A glutamate at the very end of the target chain offered this nanobody an unusual foothold, an acidic side chain right beside the C-terminus. The target was the Cys-tRNA(Pro)/Cys-tRNA(Cys) deacylase from an Anaerolineales bacterium.

Target sequence: MTITNNVTRFLDARKVKYSTHEVPAEKLGAVEVAQLMGAPAEQVFKTIVTKREKGKPVLAVIPAPHVVDLKLLASFLGEKKMHLPSEREAEQLTGLQAGGISPLALINKGFQVVIDSAAQAFDEIYISGGQRGLDIQLGVGDLVKLVNAKIGTVSRME

Starting nanobody (VHH): EVQLVESGGGLVQPGGSLRLSCAASGRSIRFYHMAWFRQAPGQEREFVAGIRGGVDRTLYADSVRGRFTNSRDNSKNTLYLQMNSLRAEDTAVYYCAAQSPNYDAGIRYEEGYEYWGQGTLVTVSS

Predicted structure:
């Protein structure tokens, strides 16, 4: 049986084309998830919670091998600076476990979404399906529309 | 849960060498981001060297590049810091830290590390 949850039900209701990919529901990094799925690491995107000094938090959706570039993100958003919360704070803000944080699970929950421009190299990308062990593969254009994302260069290789 | 124990600190003359070890238990560190930080008396804790989980990409603070080598032995679940050409300014307590692979804040940022050792003292003095 294929895993279903609020994210898959949302996508089904909107008639969005997508695929599900299952991996062990453990504390896995996005690069390890890519290896287990047999997908290119650069095509698997992780969602990093960031905070403004004032205003709503921002989800940075970036390639698995990258880290958020806080200066680029701040400049893109017109903010003086951006902050990274702790893992526990990120889980508290989203109501999701780290490794399962997804913009698809946080629609209309007070988050702005920025997708790294690296996504534009692909027709489809993989992102978390809102819980550990579930990844969603879908069109980049569809994702941008669904989560009202902006696209910008906001990550870098470390 | 990951537990980290540093060892290998001590007194050494300028120009000397030391090798620090960080033995990890509780979980395999293969996919964890691992780093060394250090804190001199009266100073803020600073990044020294780190290695990204799942790949063998290492980063160094400019002050130690070329003198220190960070490495990981997954079979022993241990992180190492080889410190050569030691200087008086390298005197500090050295801490091993681990960052969960599913949170990836980047290896240079102290705030991203959930697990910390107790530290091992390195004194460089003639």
């Amino acid at each position: 049986m294929t895993i279903t949850n609020n994210v898959t039900r949302f996508l089904d209701a909107r008639k969005v084309k997508y695929s599900t990919h299952e991996v062990p529901a453990e504390k896995l990094g996005a690069v390890e998830v890519a290896q287990l799925m047999g997908a290119p690491a650069e095509q698997v995107f992780k969602t990093i919670v960031t905070k403004r000094e004032k205003g709503k938090p921002v989800l940075a959706v970036i390639p698995a091998p990258h880290v958020v570039d806080l200066k680029l993100l701040a400049s893109f958003l017109g903010e003086k600076k951006m902050h990274l919360p702790s893992e526990r704070e990120a889980e508290q803000l989203t109501g999701l476990q780290a490794g399962g944080i997804s913009p698809l699970a946080l629609i209309n929950k007070g988050f702005q979404v920025v997708i790294d421009s690296a996504a534009q190299a692909f027709d489809e990308i993989y992102i978390s399906g809102g819980q550990r062990g579930l990844d969603i593969q879908l069109g980049v254009g569809d994702l941008v529309k669904l989560v009202n994302a902006k696209i910008g260069t906001v990550s870098r290789m470390e | 849960e990951v537990q980290l124990v540093e060892s290998g600190g001590g007194l050494v003359q300028p120009g000397g060498s030391l090798r620090l070890s960080c033995a990890a238990s509780g979980r395999s560190i293969r996919f964890y981001h691992m780093a060394w930080f250090r804190q001199a008396p009266g100073q803020e804790r600073e990044f020294v060297a780190g290695i990204r989980g799942g790949v063998d990409r290492t980063l160094y603070a400019d002050s130690v590049r070329g003198r220190f080598t960070n490495s990981r032995d997954n079979s022993k679940n241990t992180l190492y810091l080889q410190m050569n050409s030691l200087r008086a300014e390298d005197t500090a307590v050295y801490y091993c830290a681990a960052q969960s692979p599913n949170y990836d804040a980047g290896i240079r940022y102290e705030e991203g590390y959930e697990y910390w050792g107790q530290g091992t003292l390195v004194t460089v003095s003639s």

Numbering runs sequentially along each chain, without an antibody scheme. All structures and effects on binding were computed from predicted interfaces, and none was measured.

That glutamate, target Glu158, initially met binder Arg52 and Leu59 from CDR2 and Ile107 from CDR3. Elsewhere in CDR3, Asp104 paired with target Lys46, and Tyr103 lay against target Glu87 and Ala90.

## Variant 1: Gly54Ser, Asn102Asp

Introducing Gly54Ser in CDR2 and Asn102Asp in CDR3 was predicted to raise binding. Asn102 had rested against target Lys27, Ala98 and Gly99. The similarly sized aspartate kept those contacts, adding salt bridges to target Lys27 and Arg132 and a backbone hydrogen bond with Gly99. These basic neighbours plausibly outweighed repulsion from target Glu87. Ser54 also reached target Glu32, so the credit could not be divided. Both mutations entered the baseline, the best design so far.

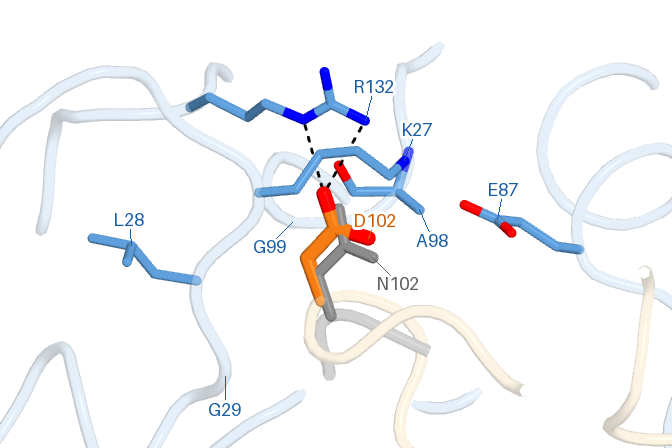
Asn102Asp, with the old side chain gray, the new one orange and target residues, including Lys27, Glu87 and Arg132, blue. Each close-up shows one of several predicted models, with close polar atoms joined by dashes; a bond that most other predictions lack is treated as absent in the text.

## Variant 2: Tyr113Leu

It seemed that Tyr113Leu in CDR3 left predicted affinity higher. Neither side chain made lasting contact with the target, so direct contacts did not explain the gain. The loops may have settled differently, since binder Arg57 gained a hydrogen bond to the backbone of target Glu158, and the backbone of binder Asp104 bonded to target Lys46. Leu113 was carried forward.

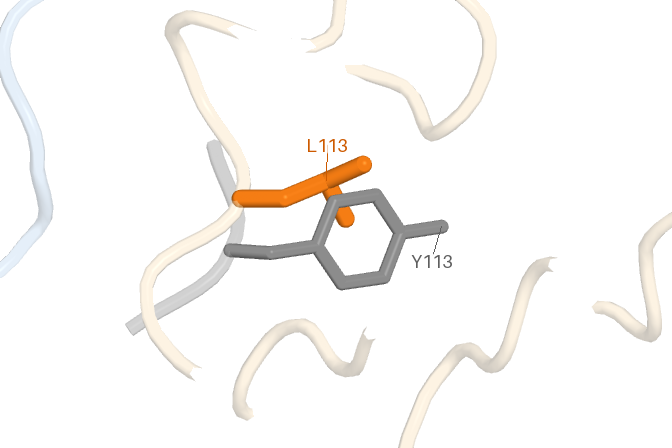
Tyr113Leu, with no target residue near enough to draw.

## Variant 3: Ala105Thr, Tyr109Leu, Gly112Ser

Together, Ala105Thr, Tyr109Leu and Gly112Ser in CDR3 made modelled binding much weaker. Tyr109 had nestled against target Leu70 and Leu84 while hydrogen bonding to Arg156 and the backbone of Val68 and Leu70. Leucine, shorter and without a hydroxyl, kept none of this. Thr105 lost alanine's fit against target Ile48 and Leu84, Ser112 found no partner, and the binder shifted. Losing this hydrophobic patch was a likely cause, and the baseline stood.

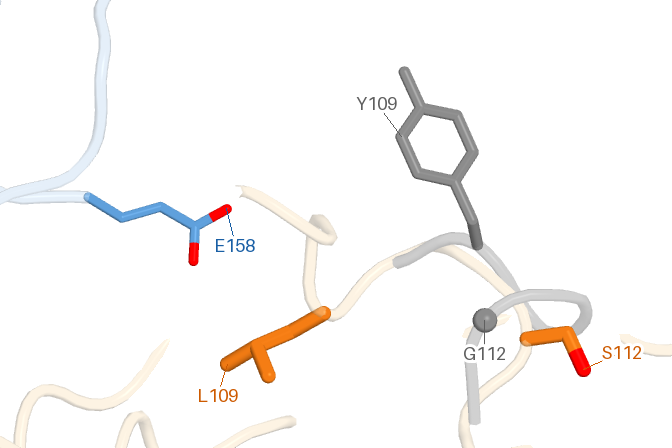
Tyr109Leu and Gly112Ser near target Glu158, with the old binder overlaid on the new pose.

## Variant 4: Gly53Arg, Tyr109Phe, Glu114Arg

This variant's predicted affinity sank far below the baseline. In CDR3, Glu114 had bonded to target Ser86, Glu87 and Arg88, including a salt bridge to the last. With its charge reversed, it paired with target Glu87 instead and sat near the positive Lys27. Phe109 lost the tyrosine's contacts, while Arg53 in CDR2 took over from binder Arg52 in pairing with target Glu158. The new salt bridges apparently could not compensate in a displaced pose, and nothing was kept.

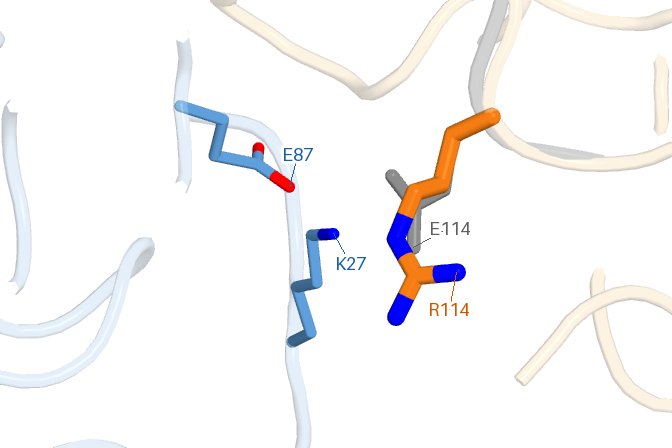
Glu114Arg with target Lys27 and Glu87, the old binder superimposed on the new pose.

## Variant 5: Gly106Asp, Ile107Pro, Tyr109Thr

Introducing these CDR3 mutations was predicted to lower binding sharply. The binder could not be placed reliably, leaving its new contacts unknown. Ile107 had used its backbone to bond to target Glu158. Proline there, next to a lost glycine, could have distorted the loop, and threonine lacked the reach of Tyr109. The set was dropped.

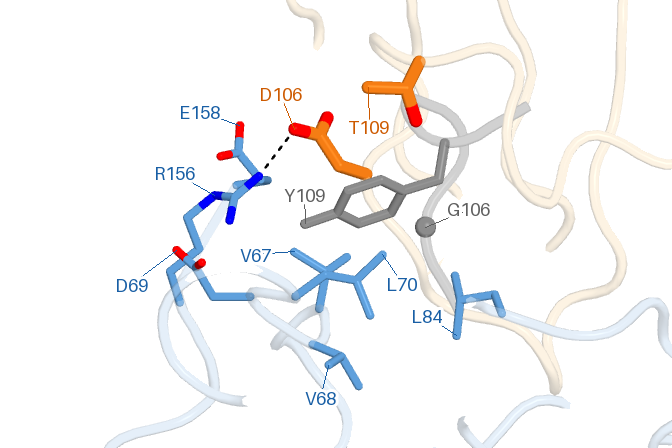
Tyr109Thr and Gly106Asp, with target residues including Val67, Leu70, Leu84 and Glu158.

## Variant 6: Glu110Pro, Gly112Ser, Glu114Asp

It appeared that Glu110Pro, Gly112Ser and Glu114Asp, all in CDR3, left computed affinity higher. The shorter Asp114 preserved the salt bridge to target Arg88 and the bonds to the Glu87 and Arg88 backbone, while settling against Ser86 and Glu87. Ser112 leaned on target Leu84, which glycine had only grazed. Pro110, like the glutamate before it, had no lasting contact but may have stiffened the loop.

In CDR2, Arg52 traded its salt bridge with target Glu158 for contacts with Pro65 and Val67, and binder Ser54 met target Val31. No mutation was isolated, and all three joined the baseline.

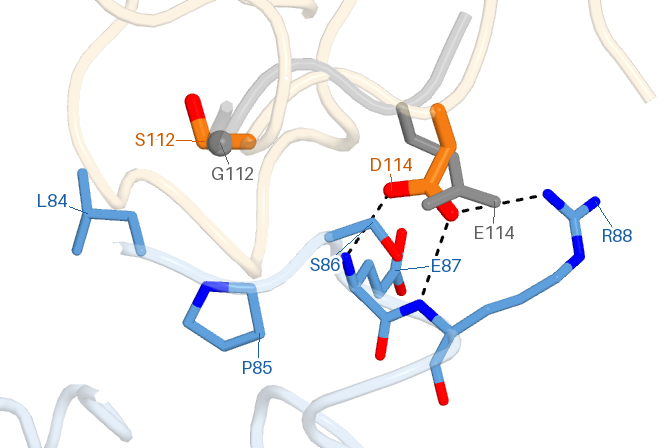
Glu114Asp and Gly112Ser beside the target stretch from Leu84 to Arg88.

## Variant 7: Gly53Asp

Gly53Asp in CDR2 made predicted binding much weaker. Neither residue engaged the target, yet neighbouring Arg52 lost target Pro65 and Val67, and binder Ser54 lost target Val31. Glycine may have allowed a loop shape that a side chain disturbed. The baseline kept Gly53.

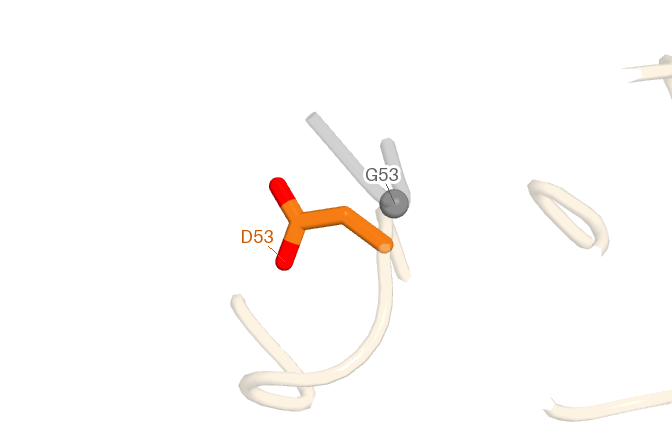
Gly53Asp, with no target residue within drawing range.

## Variant 8: Arg52Tyr, Arg57Lys, Ser112Arg

This variant's expected affinity fell far below the baseline. In CDR2, Tyr52 hydrogen bonded to target Glu158 in place of arginine's contacts with Pro65 and Val67, while binder Lys57 lost the hold that arginine had on target Glu158. In CDR3, Arg112 still touched target Leu84 and reached the Val68 backbone, but brought positive charge near Arg156. Either loop could have been responsible, and none of the mutations was retained.

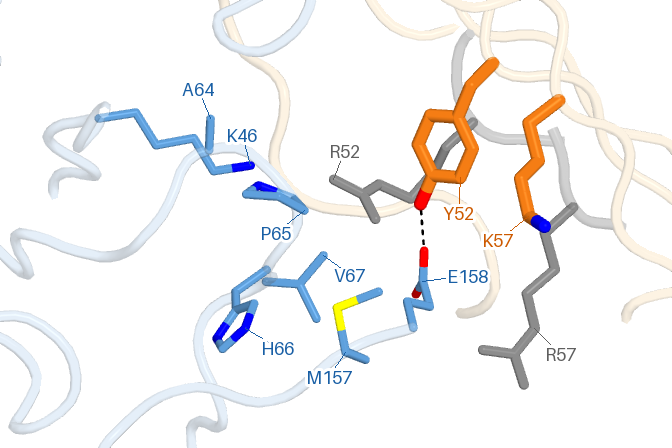
Arg52Tyr and Arg57Lys, with target residues including Lys46, Pro65, Val67 and Glu158.

## Variant 9: Arg57Phe, Leu59Gly, Tyr103His

Introducing Arg57Phe and Leu59Gly in CDR2 with Tyr103His in CDR3 was predicted to lower binding greatly. Phe57 still touched target Glu158 but could not hydrogen bond through its side chain, and Gly59 lost leucine's contact there. The smaller His103 stayed against target Ser86 and Glu87, giving up Ala90, Ala98 and the bonds to the Pro85 and Ser86 backbone. Thinner contact in both regions probably contributed, and the baseline held.

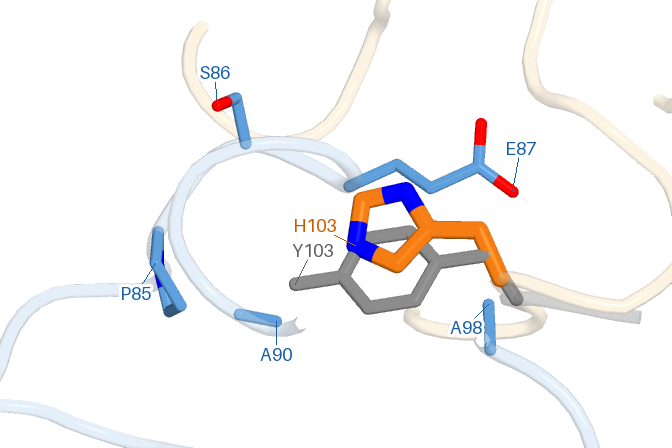
Tyr103His among target Pro85, Ser86, Glu87, Ala90 and Ala98.

## Variant 10: Gly53Asn

It seemed that Gly53Asn left modelled affinity far lower. This CDR2 position again made no lasting contact, while binder Arg52 lost target Val67 and binder Arg108 lost its salt bridge to target Glu158. Since neutral asparagine fared as poorly as aspartate, bulk or backbone geometry looked a likelier problem than charge. Glycine stayed.

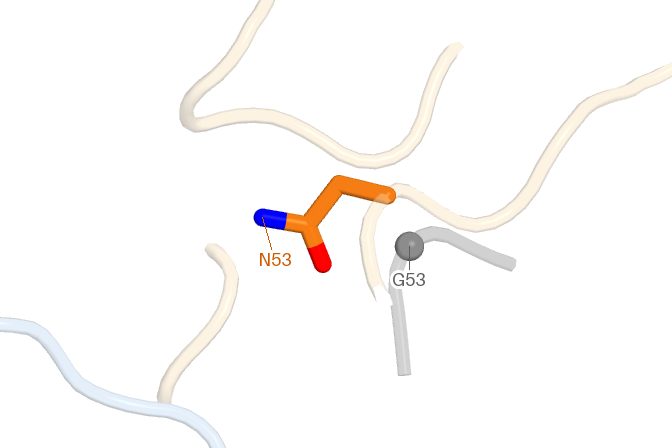
Gly53Asn, with no target residue close enough to show.

## Variant 11: Asp102Tyr

Asp102Tyr in CDR3 made computed binding much weaker. Tyrosine found plenty to touch, including target Glu26, Lys27, Ala98 and Arg132, and bonded to the backbone of Ala25 and Lys27. However, it gave up aspartate's salt bridges to target Lys27 and Arg132. Matching charge apparently mattered more here than covering surface, and Asp102 remained.

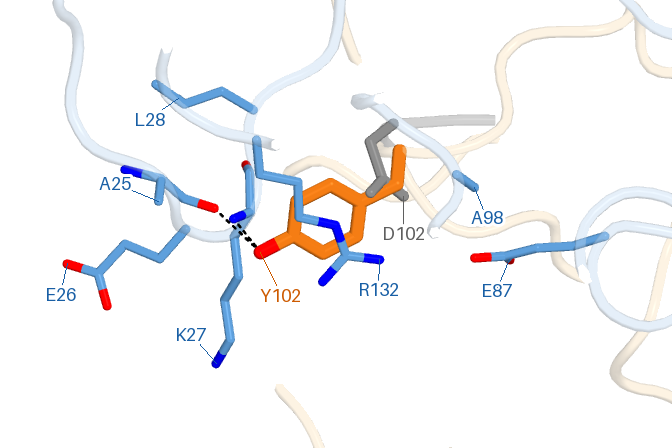
Asp102Tyr, with target residues including Ala25, Glu26, Lys27 and Arg132.

## Variant 12: Ser54Arg, Asp102Leu, Glu111Tyr

This variant's predicted affinity sank below the baseline. In CDR3, Leu102 touched target Ala98 and shared a backbone bond with Gly99, but could not replace aspartate's salt bridges, a plausible source of the loss. Binder Tyr111 kept the main-chain bond to target Ser86, which needs no particular side chain. In CDR2, Arg54 met target Glu32 instead of Val31. The baseline was unchanged.

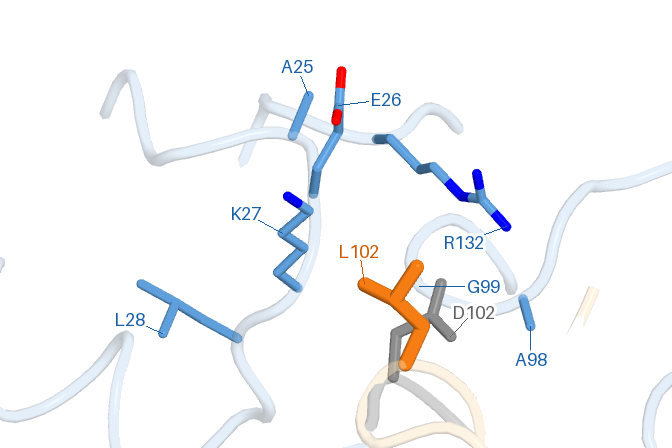
Asp102Leu, with target residues including Lys27, Ala98, Gly99 and Arg132.

## Variant 13: Asp102Gly

Introducing Asp102Gly was predicted to lower binding. Without a side chain, this CDR3 position had only a backbone bond to target Gly99 and lost Lys27, Leu28 and Arg132. That supported a role for the carboxylate. The penalty was milder than with tyrosine, suggesting that the large ring carried an extra cost. Aspartate was retained.

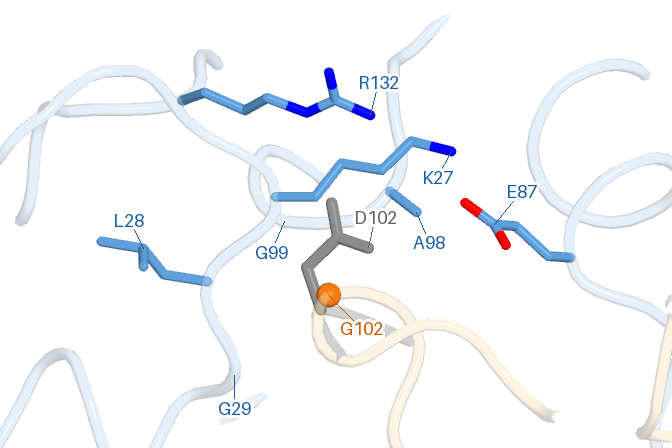
Asp102Gly, with target residues including Lys27, Leu28, Gly99 and Arg132.

## Variant 14: Asp104Asn, Ser112Glu, Asp114Lys

It appeared that these CDR3 mutations left predicted affinity far lower. Neutral Asn104 touched target Ile48 but lost the salt bridge to Lys46. Binder Lys114 let go of target Ser86 through Arg88, as might be expected of a positive charge facing arginine. Binder Glu112 left target Leu84 to pair with Arg156, close to the acidic Glu158, and the binder moved. Removing the established acidic anchors probably outweighed the new pairing, and the set was discarded.

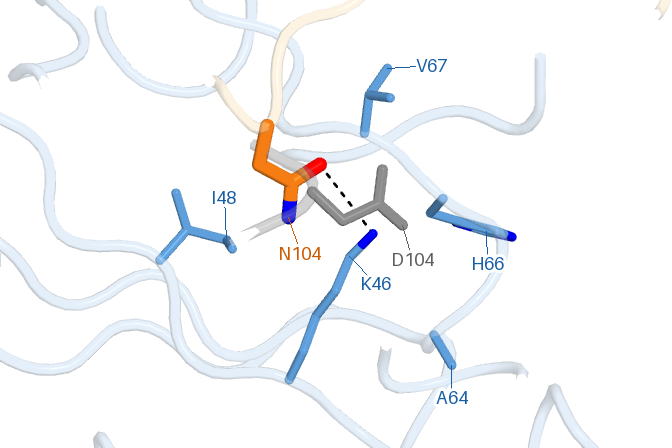
Asp104Asn, with target residues including Lys46, Ile48 and Val67.

## Variant 15: Leu59Arg, Arg108Tyr, Ser112Phe

Leu59Arg in CDR2 with Arg108Tyr and Ser112Phe in CDR3 made modelled binding much weaker. No dependable arrangement of the complex emerged, so any explanation was tentative. Leu59 and Arg108 had both contacted target Glu158, and tyrosine could not reproduce the arginine's salt bridge. Phenylalanine may also have crowded the spot where Ser112 met target Leu84. The baseline stood.

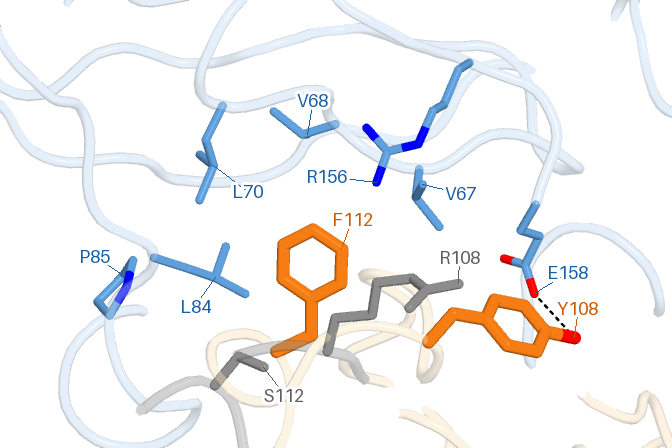
Ser112Phe and Arg108Tyr, with target residues including Leu70, Leu84, Arg156 and Glu158.

## What the predictions favored

The best design was variant 6, carrying Gly54Ser, Asn102Asp, Glu110Pro, Gly112Ser, Tyr113Leu and Glu114Asp. Its interface was confidently modelled, and it was predicted to bind far better than the starting nanobody.

Final sequence: EVQLVESGGGLVQPGGSLRLSCAASGRSIRFYHMAWFRQAPGQEREFVAGIRGSVDRTLYADSVRGRFTNSRDNSKNTLYLQMNSLRAEDTAVYYCAAQSPDYDAGIRYPESLDYWGQGTLVTVSS

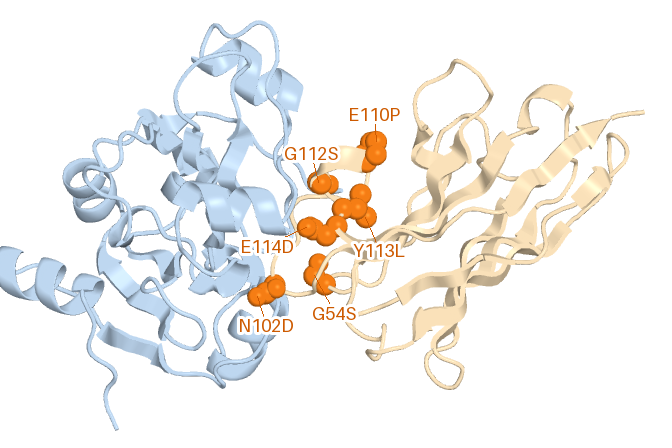
The whole complex, with the target pale blue, the binder pale orange and side chains that differ from the start as orange spheres.

The predictions favored an acidic CDR3 facing the target's basic residues: Asp102 against target Lys27 and Arg132, Asp104 against target Lys46, and an acid at 114 against target Arg88. Of these, only position 102 was tested alone. They also favored Tyr103 along target Pro85 to Ala90, with Ala105, Tyr109 and a small residue at 112 covering target Ile48, Leu70 and Leu84. Binder Arg57, Leu59 and Arg108 surrounded target Glu158, while binder Arg52 held target Pro65 and Val67. Those preferences came from combined mutations and were less certain.

Away from direct contact, the predictions preferred glycine at binder position 53 and leucine over tyrosine at 113. They argued against adding a side chain at 53, neutralizing or reversing the CDR3 acids that met the target's basic residues, and combinations that replaced either interface tyrosine or put a large residue at 112.